# Shaping a nanobody against POP5

An asparagine on a helix sits at the centre of this binding site, touched by all three binding loops (CDRs) of the starting nanobody. The target is ribonuclease P/MRP protein subunit POP5 from Pleistophoridae. None of these nanobodies has been made or assayed, and all structures and outcomes are computed.

Target sequence: MATKKVRYVIFKIESGNNTLLKMSDASLLNIFRDQMYEMYGSFGMMHFHNVCLTLFLLHNQIIVLKVPRAIKNEICSAMQQCKSIAGRNVTFNAIMAKSSIKRVRAYLKEKFEKEERLRGQR

Starting nanobody: QVQLQESGGGLVMTGGSLRLSCAVSGRTDSISSIAWFRQAPGKEREFVSGMFWDSGITYSADSVKDRFTISRDKTKNTVYLQMNSLKPEDTAVYYCAAWVNEVPKNVRSPSEYNYWGQGTQVTVSS

Structure prediction before any mutation:
Amino acid sequence: MATKKVRYVIFKIESGNNTLLKMSDASLLNIFRDQMYEMYGSFGMMHFHNVCLTLFLLHNQIIVLKVPRAIKNEICSAMQQCKSIAGRNVTFNAIMAKSSIKRVRAYLKEKFEKEERLRGQR
Amino acid sequence: QVQLQESGGGLVMTGGSLRLSCAVSGRTDSISSIAWFRQAPGKEREFVSGMFWDSGITYSADSVKDRFTISRDKTKNTVYLQMNSLKPEDTAVYYCAAWVNEVPKNVRSPSEYNYWGQGTQVTVSS
């Protein structure tokens, strides 16, 4: 193939003390890159070069990574094994992977609309 | 479905080497990760070494990372575990396991793997 296929992976951030995780895109990506190195060595870290943080929805504590399809499983495994960031207990739970950012936005829109309906029924 | 069959186990002296094979068949296009686990008598099954199917990136337990190497022969659909500098504490039944899941979580946990081989005995004598 002339071009590599990509996936957009949706992660939910969950903190042990229920406070929002606030940090720059670059800092978060550096932490993930270091996690790839810890799990897979320099070979894994080299593959991280092609990973982008596409969305960081701060108030929803959701991030979306654009990753090469070939390493999607490696990224998911490494990120879900992160246990602390800057001394805080943090978990990244992979929810869904989509083939395009448009499909991610559609999924998130439906998810937030369902959550709003449930809150309205309270 | 995925089928796994281990071979290559046996008796070896301390300091020796052994190569285990895992023949993989069935829906191999569905495999996310494949790994070796081992279980010594009276102990729980523990992770040894694994490989992501598409990328070939490997990951190993700290206790074996400088002695054991996981590899794959795509032409034979076979995964290998090369075990060097063997010690008596490496004595165990060795299992090959496959994870067929779209979003893997803990690839080092045996509870996450969907398919298992029958096991092959490795015995390291003093």

Numbering is sequential along each chain and follows no antibody scheme. The target's central asparagine, Asn73, meets the binder's Ser32 in CDR1, Phe52 in CDR2 and Pro104 in CDR3. CDR2 also covers target Tyr40, Phe43 and Glu74, while CDR3 follows the helix from Lys72 to Gln81 and reaches Ala94 on a strand. Each round makes one change to the current lead, the best design so far.

## Round 1: Asparagine 106 to proline

The binder's Asn106, in CDR3, only grazes target Gln81. With proline here, predicted binding is weaker, and the change is dropped. The complex cannot be modelled reliably, so the cause is uncertain, but proline may restrict the backbone in a way this part of the loop cannot accommodate.

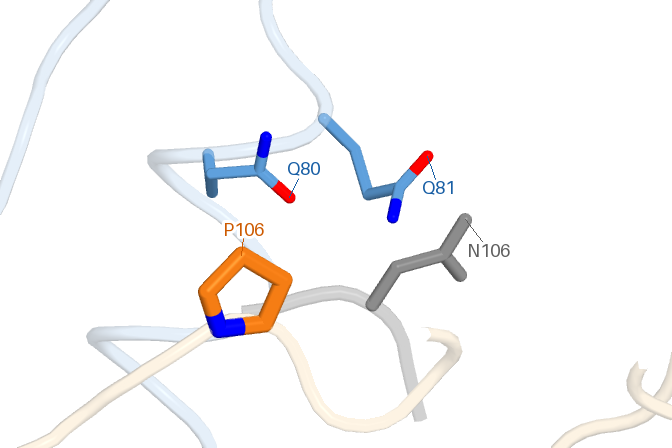
Asparagine 106 to proline, with the old side chain in gray, the new one in orange, and target Gln80 and Gln81 in blue. The close-ups each come from a single predicted structure, whose polar contacts are dashed; a bond that most other predictions lack is treated as absent in the text.

## Round 2: Glutamate 102 to aspartate

In CDR3, Glu102 makes a backbone hydrogen bond to target Lys72. The shorter aspartate performs about the same in silico, so glutamate stays. Asp102 keeps that bond and adds a salt bridge to the lysine. Such a pair may gain little because both charges must give up some contact with water.

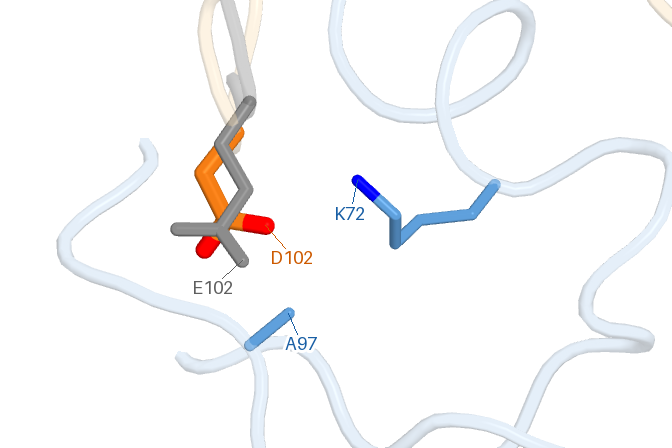
Glutamate 102 to aspartate, beside target Lys72 and Ala97.

## Round 3: Tyrosine 59 to asparagine

Tyr59 of CDR2 lies at the rim of the interface, brushing target Tyr40. The asparagine variant underperforms in silico and is set aside. It yields no dependable model of the complex. Since the tyrosine has so little contact to lose, its ring may instead help support the binder's own structure.

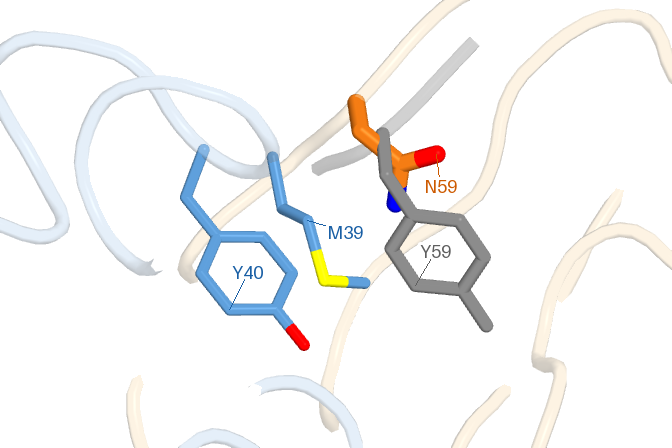
Tyrosine 59 to asparagine, near target Met39 and Tyr40.

## Round 4: Lysine 105 to threonine

Lys105 of CDR3 forms backbone hydrogen bonds to target Ser77 and Gln81 and rests against Gln80. Threonine weakens predicted binding, so lysine remains. The variant's placement on the target is uncertain. Threonine is short and branches close to the backbone, so it could both lose the packing and disturb those bonds.

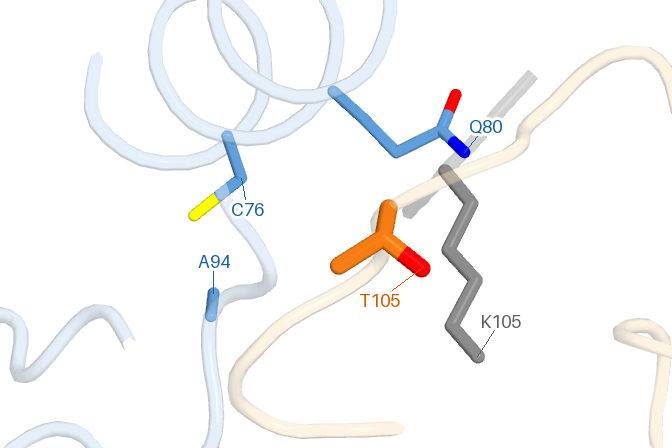
Lysine 105 to threonine, with target Cys76, Gln80 and Ala94.

## Round 5: Phenylalanine 52 to tryptophan

The ring of Phe52, in CDR2, lies against target Tyr40, Asn73 and Glu74. Predicted binding is about level with tryptophan, and the current lead stands.

Trp52 hydrogen-bonds to target Tyr40 and contacts Asn73, Glu74 and Ser77, while binder Tyr59 gains contact with target Met39. However, CDR3 loses its bond to target Lys72 and packing against Ala94 and Gln80, and binder Asp62 approaches the like-charged target Glu38. The local gains appear to be offset by costs elsewhere.

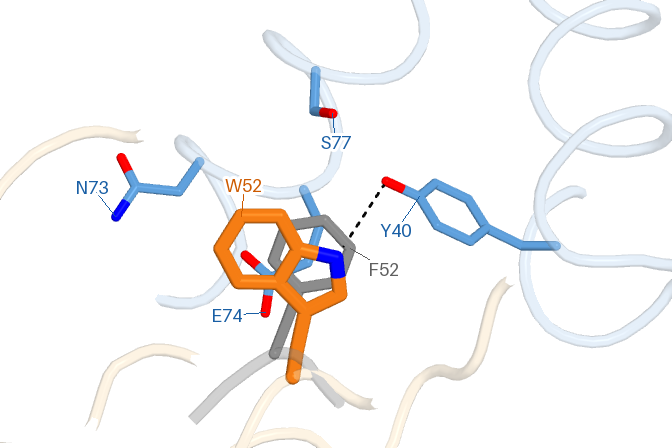
Phenylalanine 52 to tryptophan, among target Tyr40, Asn73, Glu74 and Ser77.

## Round 6: Valine 103 to phenylalanine

Val103 of CDR3 touches Cys76 on the target's helix and Ala94 on its strand. Phenylalanine outperforms valine in silico, and this variant becomes the current lead.

Phe103 gives up the Cys76 contact but extends along target Ala94, Ile95, Met96 and Ala97, and it makes a backbone hydrogen bond to Gln80. The likely advantage is that a larger hydrophobic side chain covers a nonpolar stretch that valine only begins to reach.

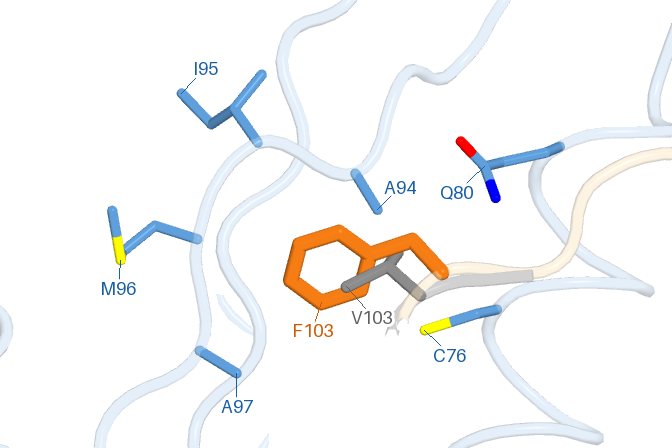
Valine 103 to phenylalanine, with target Cys76, Gln80 and Ala94 through Ala97.

## Round 7: Isoleucine 57 to threonine

In the current lead, Ile57 of CDR2 sits against target Tyr40, Phe43, His47 and Glu74. Predicted binding is stronger with threonine, which is carried forward alongside Phe103.

Thr57 no longer touches His47, but it retains the other contacts and adds a hydrogen bond to target Glu74. Threonine probably suits this mixed patch because it offers a methyl group to the aromatic rings and a hydroxyl to the carboxylate, which isoleucine's side chain cannot bond with.

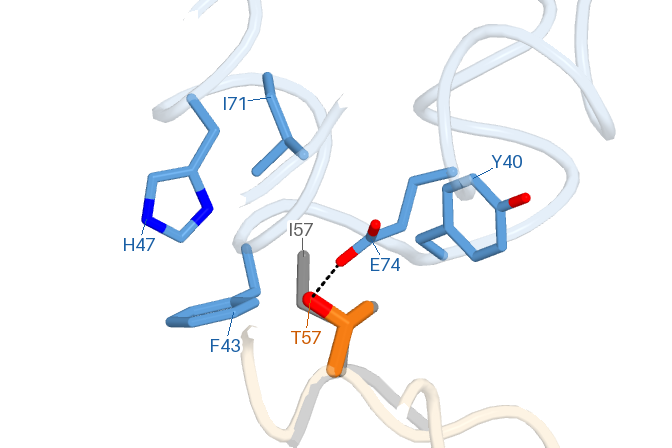
Isoleucine 57 to threonine, among target Tyr40, Phe43, His47, Ile71 and Glu74.

## Round 8: Tryptophan 99 to asparagine

Trp99, early in CDR3, has no consistent contact with the target. Replacing it with asparagine makes predicted binding much stronger, and the change joins the current lead.

Asn99 has no consistent target contact either. The only new contact is packing between binder Ser32 and target Asn73, which hardly explains so large an effect. One possibility is that removing the bulky ring lets the binding loops settle into a better shape.

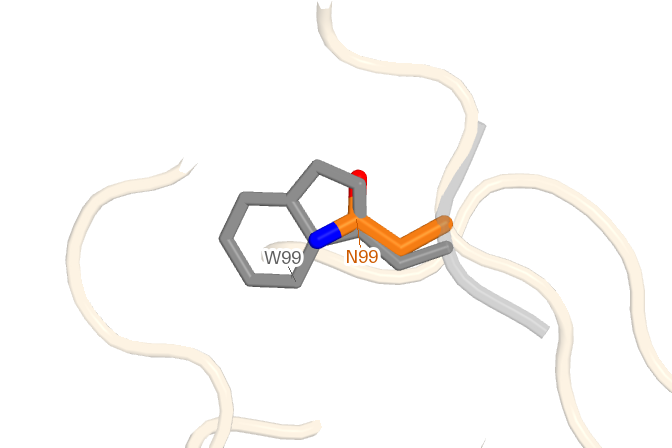
Tryptophan 99 to asparagine, with no target residue close enough to be drawn.

## Round 9: Proline 104 to leucine

Pro104 of CDR3 now rests on target Asn73, shares a backbone-to-backbone hydrogen bond with Ser77 and makes a backbone hydrogen bond to Gln80. Leucine underperforms by a wide margin in silico and is discarded.

Leu104 keeps these contacts, but elsewhere binder Ser32 loses its packing against target Asn73, and binder Phe103 loses its bond to target Gln80. This suggests that proline's compact, rigid ring helps position the surrounding interface.

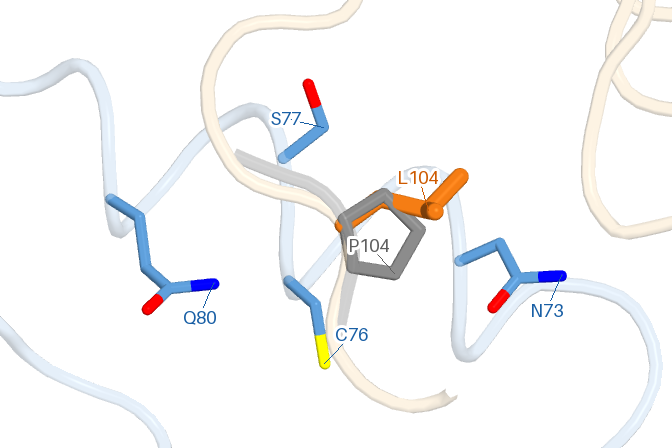
Proline 104 to leucine, beside target Asn73, Cys76, Ser77 and Gln80.

## Round 10: Glutamate 102 to aspartate

This change returns in a newer background, where binder Glu102 still makes its backbone hydrogen bond to target Lys72. Again predicted binding hardly moves, and glutamate is retained. Asp102 preserves the bond, this time without a salt bridge. A contact made through the backbone would explain why either acid serves.

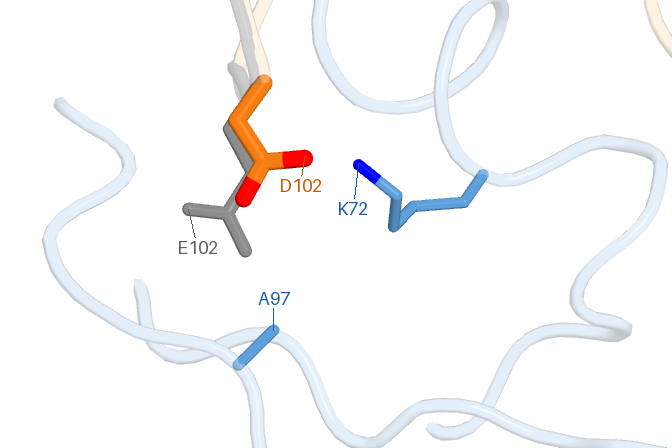
Glutamate 102 to aspartate, shown with target Lys72 and Ala97.

## Round 11: Proline 104 to isoleucine

Binder Pro104, which engages target Asn73, Ser77 and Gln80, is next replaced by isoleucine. Predicted binding is far weaker, so proline stays.

Ile104 holds those contacts and adds packing against Ser77. New hydrogen bonds also link binder Ser55 to target Ala70 and binder Thr57 to target His47. Yet the binder loses the same Ser32 packing and Phe103 bond as with leucine. The added contacts apparently cannot make up for the shape that proline provides.

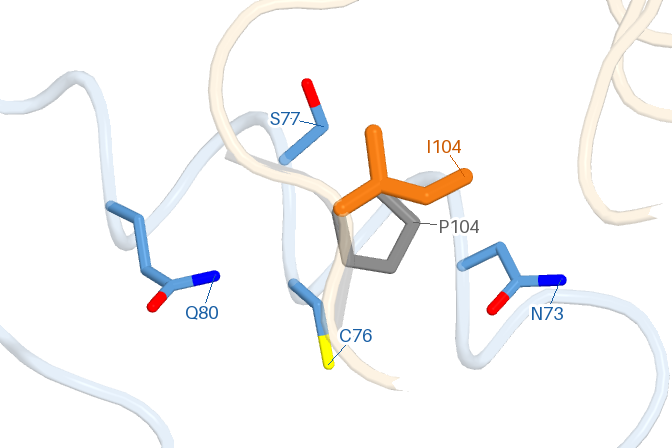
Proline 104 to isoleucine, beside target Asn73, Cys76, Ser77 and Gln80.

## Round 12: Glycine 56 to threonine

Gly56 of CDR2 makes no lasting contact with the target. The threonine variant roughly matches the current lead in silico and is not adopted. Thr56 finds no steady partner either, so the loop seems to have room for this side chain without profiting from it.

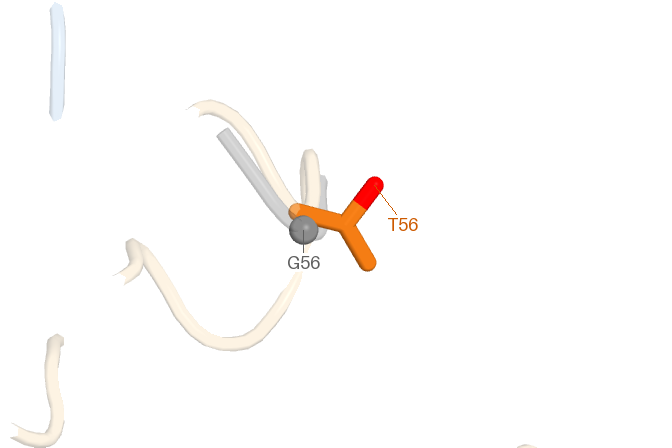
Glycine 56 to threonine, with no target residue near enough to show.

## Round 13: Phenylalanine 103 to leucine

Binder Phe103 covers target Ala94 through Ala97 and makes a backbone hydrogen bond to Gln80. With leucine, predicted binding is about the same, and phenylalanine keeps its place.

Leu103 retains the bond and the strand contacts except Ala97, while binder Pro104 picks up target Cys76. Hydrophobic reach therefore seems to matter more here than an aromatic ring.

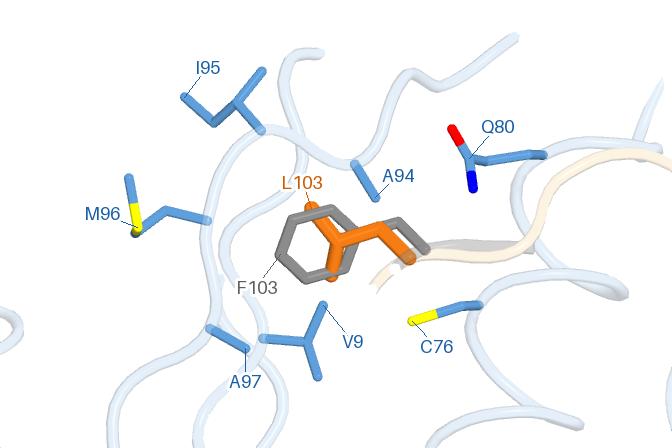
Phenylalanine 103 to leucine, with target Val9, Cys76, Gln80 and Ala94 through Ala97.

## Round 14: Asparagine 99 to aspartate

Asn99 of CDR3 has no steady partner on the target. Aspartate, similar in size but negatively charged, leaves predicted binding essentially unchanged, so asparagine stays. Asp99 also lacks a steady contact. The result fits the idea that the earlier gain comes from removing tryptophan's bulk.

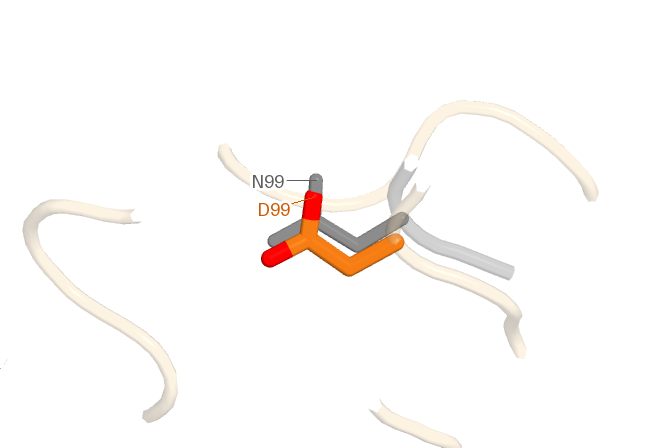
Asparagine 99 to aspartate, with no target residue close enough to appear.

## Round 15: Proline 104 to tyrosine

Tyrosine puts a large aromatic group where binder Pro104 meets target Asn73, Ser77 and Gln80. The variant underperforms heavily in silico and is rejected. No reliable bound arrangement emerges, so contacts cannot explain the result. As with leucine and isoleucine, lost rigidity or added bulk may be responsible.

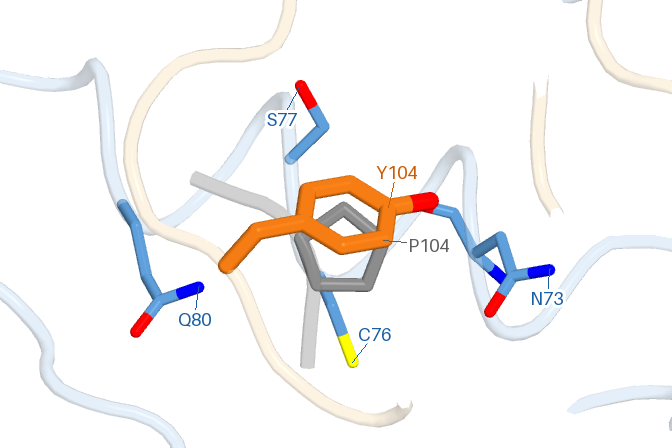
Proline 104 to tyrosine, beside target Asn73, Cys76, Ser77 and Gln80.

## Round 16: Serine 32 to leucine

Ser32 of CDR1 nestles against target Asn73. Predicted binding becomes much weaker with leucine, and serine is kept.

Leu32 still touches Asn73, so the contacts alone do not account for the drop. A small hydroxyl-bearing residue plausibly suits this polar amide better than a bulky hydrocarbon, especially where the three loops converge.

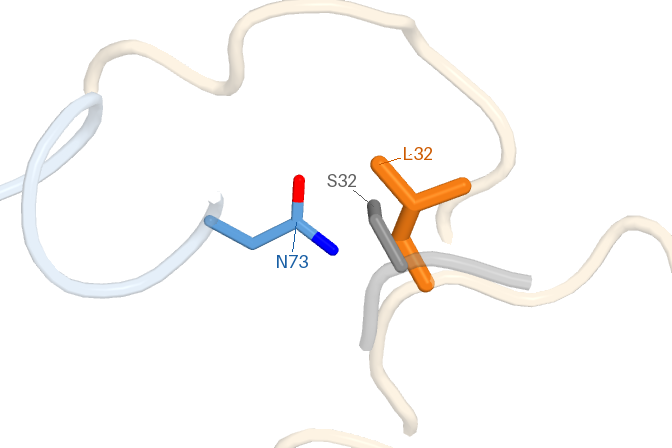
Serine 32 to leucine, next to target Asn73.

## Round 17: Tyrosine 59 to phenylalanine

Binder Tyr59 now makes glancing contact with target Met39 and Tyr40. Removing its hydroxyl has little effect on predicted binding, and the current lead is unchanged. Phe59 brushes only Met39. Together with the asparagine result in round 3, this suggests that the ring matters more than the hydroxyl.

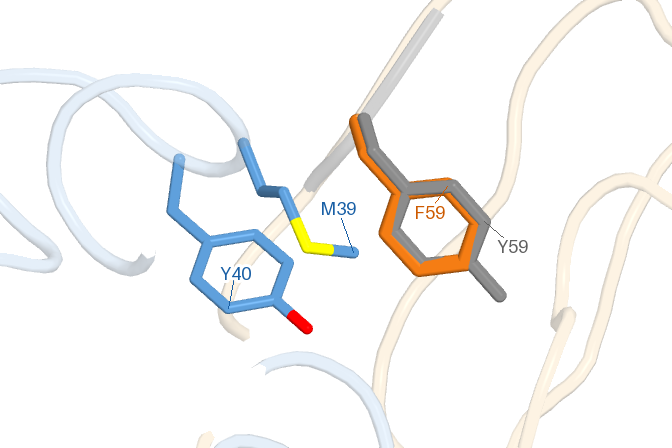
Tyrosine 59 to phenylalanine, near target Met39 and Tyr40.

## The final design

The best design overall is the one from round 8: QVQLQESGGGLVMTGGSLRLSCAVSGRTDSISSIAWFRQAPGKEREFVSGMFWDSGTTYSADSVKDRFTISRDKTKNTVYLQMNSLKPEDTAVYYCAANVNEFPKNVRSPSEYNYWGQGTQVTVSS

It carries valine 103 to phenylalanine, isoleucine 57 to threonine and tryptophan 99 to asparagine. Its predicted binding is far stronger than that of the starting nanobody, and its interface is modelled with confidence.

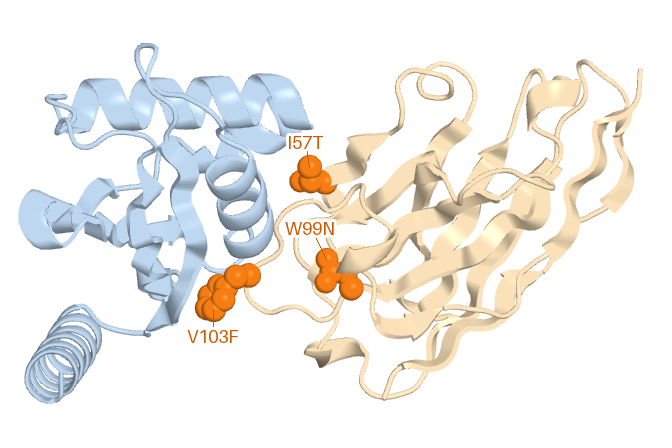
The final complex, with the target in pale blue, the binder in pale orange and the side chains that differ from the start as orange spheres.

## What this target wants from a binder

The predictions favor a CDR3 that hydrogen-bonds through its backbone to the target helix at Lys72, Ser77, Gln80 and Gln81. Within that loop they favor proline at 104, lysine over threonine at 105, and a sizeable hydrophobic residue at 103, phenylalanine or leucine, to cover the target strand from Ala94 onward. Either acid serves at 102. Position 99 does best with a small polar residue, although it has no steady target contact.

In the other loops, the predictions favor serine at 32 against target Asn73, and threonine at 57 to meet both the target's aromatic rings and its Glu74. Phenylalanine and tryptophan fare alike at binder position 52, as do tyrosine and phenylalanine at 59.

The binder changes to avoid, by these predictions, are bulky replacements for Pro104, leucine at 32, tryptophan at 99, proline at 106 and asparagine in place of the ring at 59. New contacts do not always bring stronger predicted binding, so each change is best judged by its effect on the whole interface.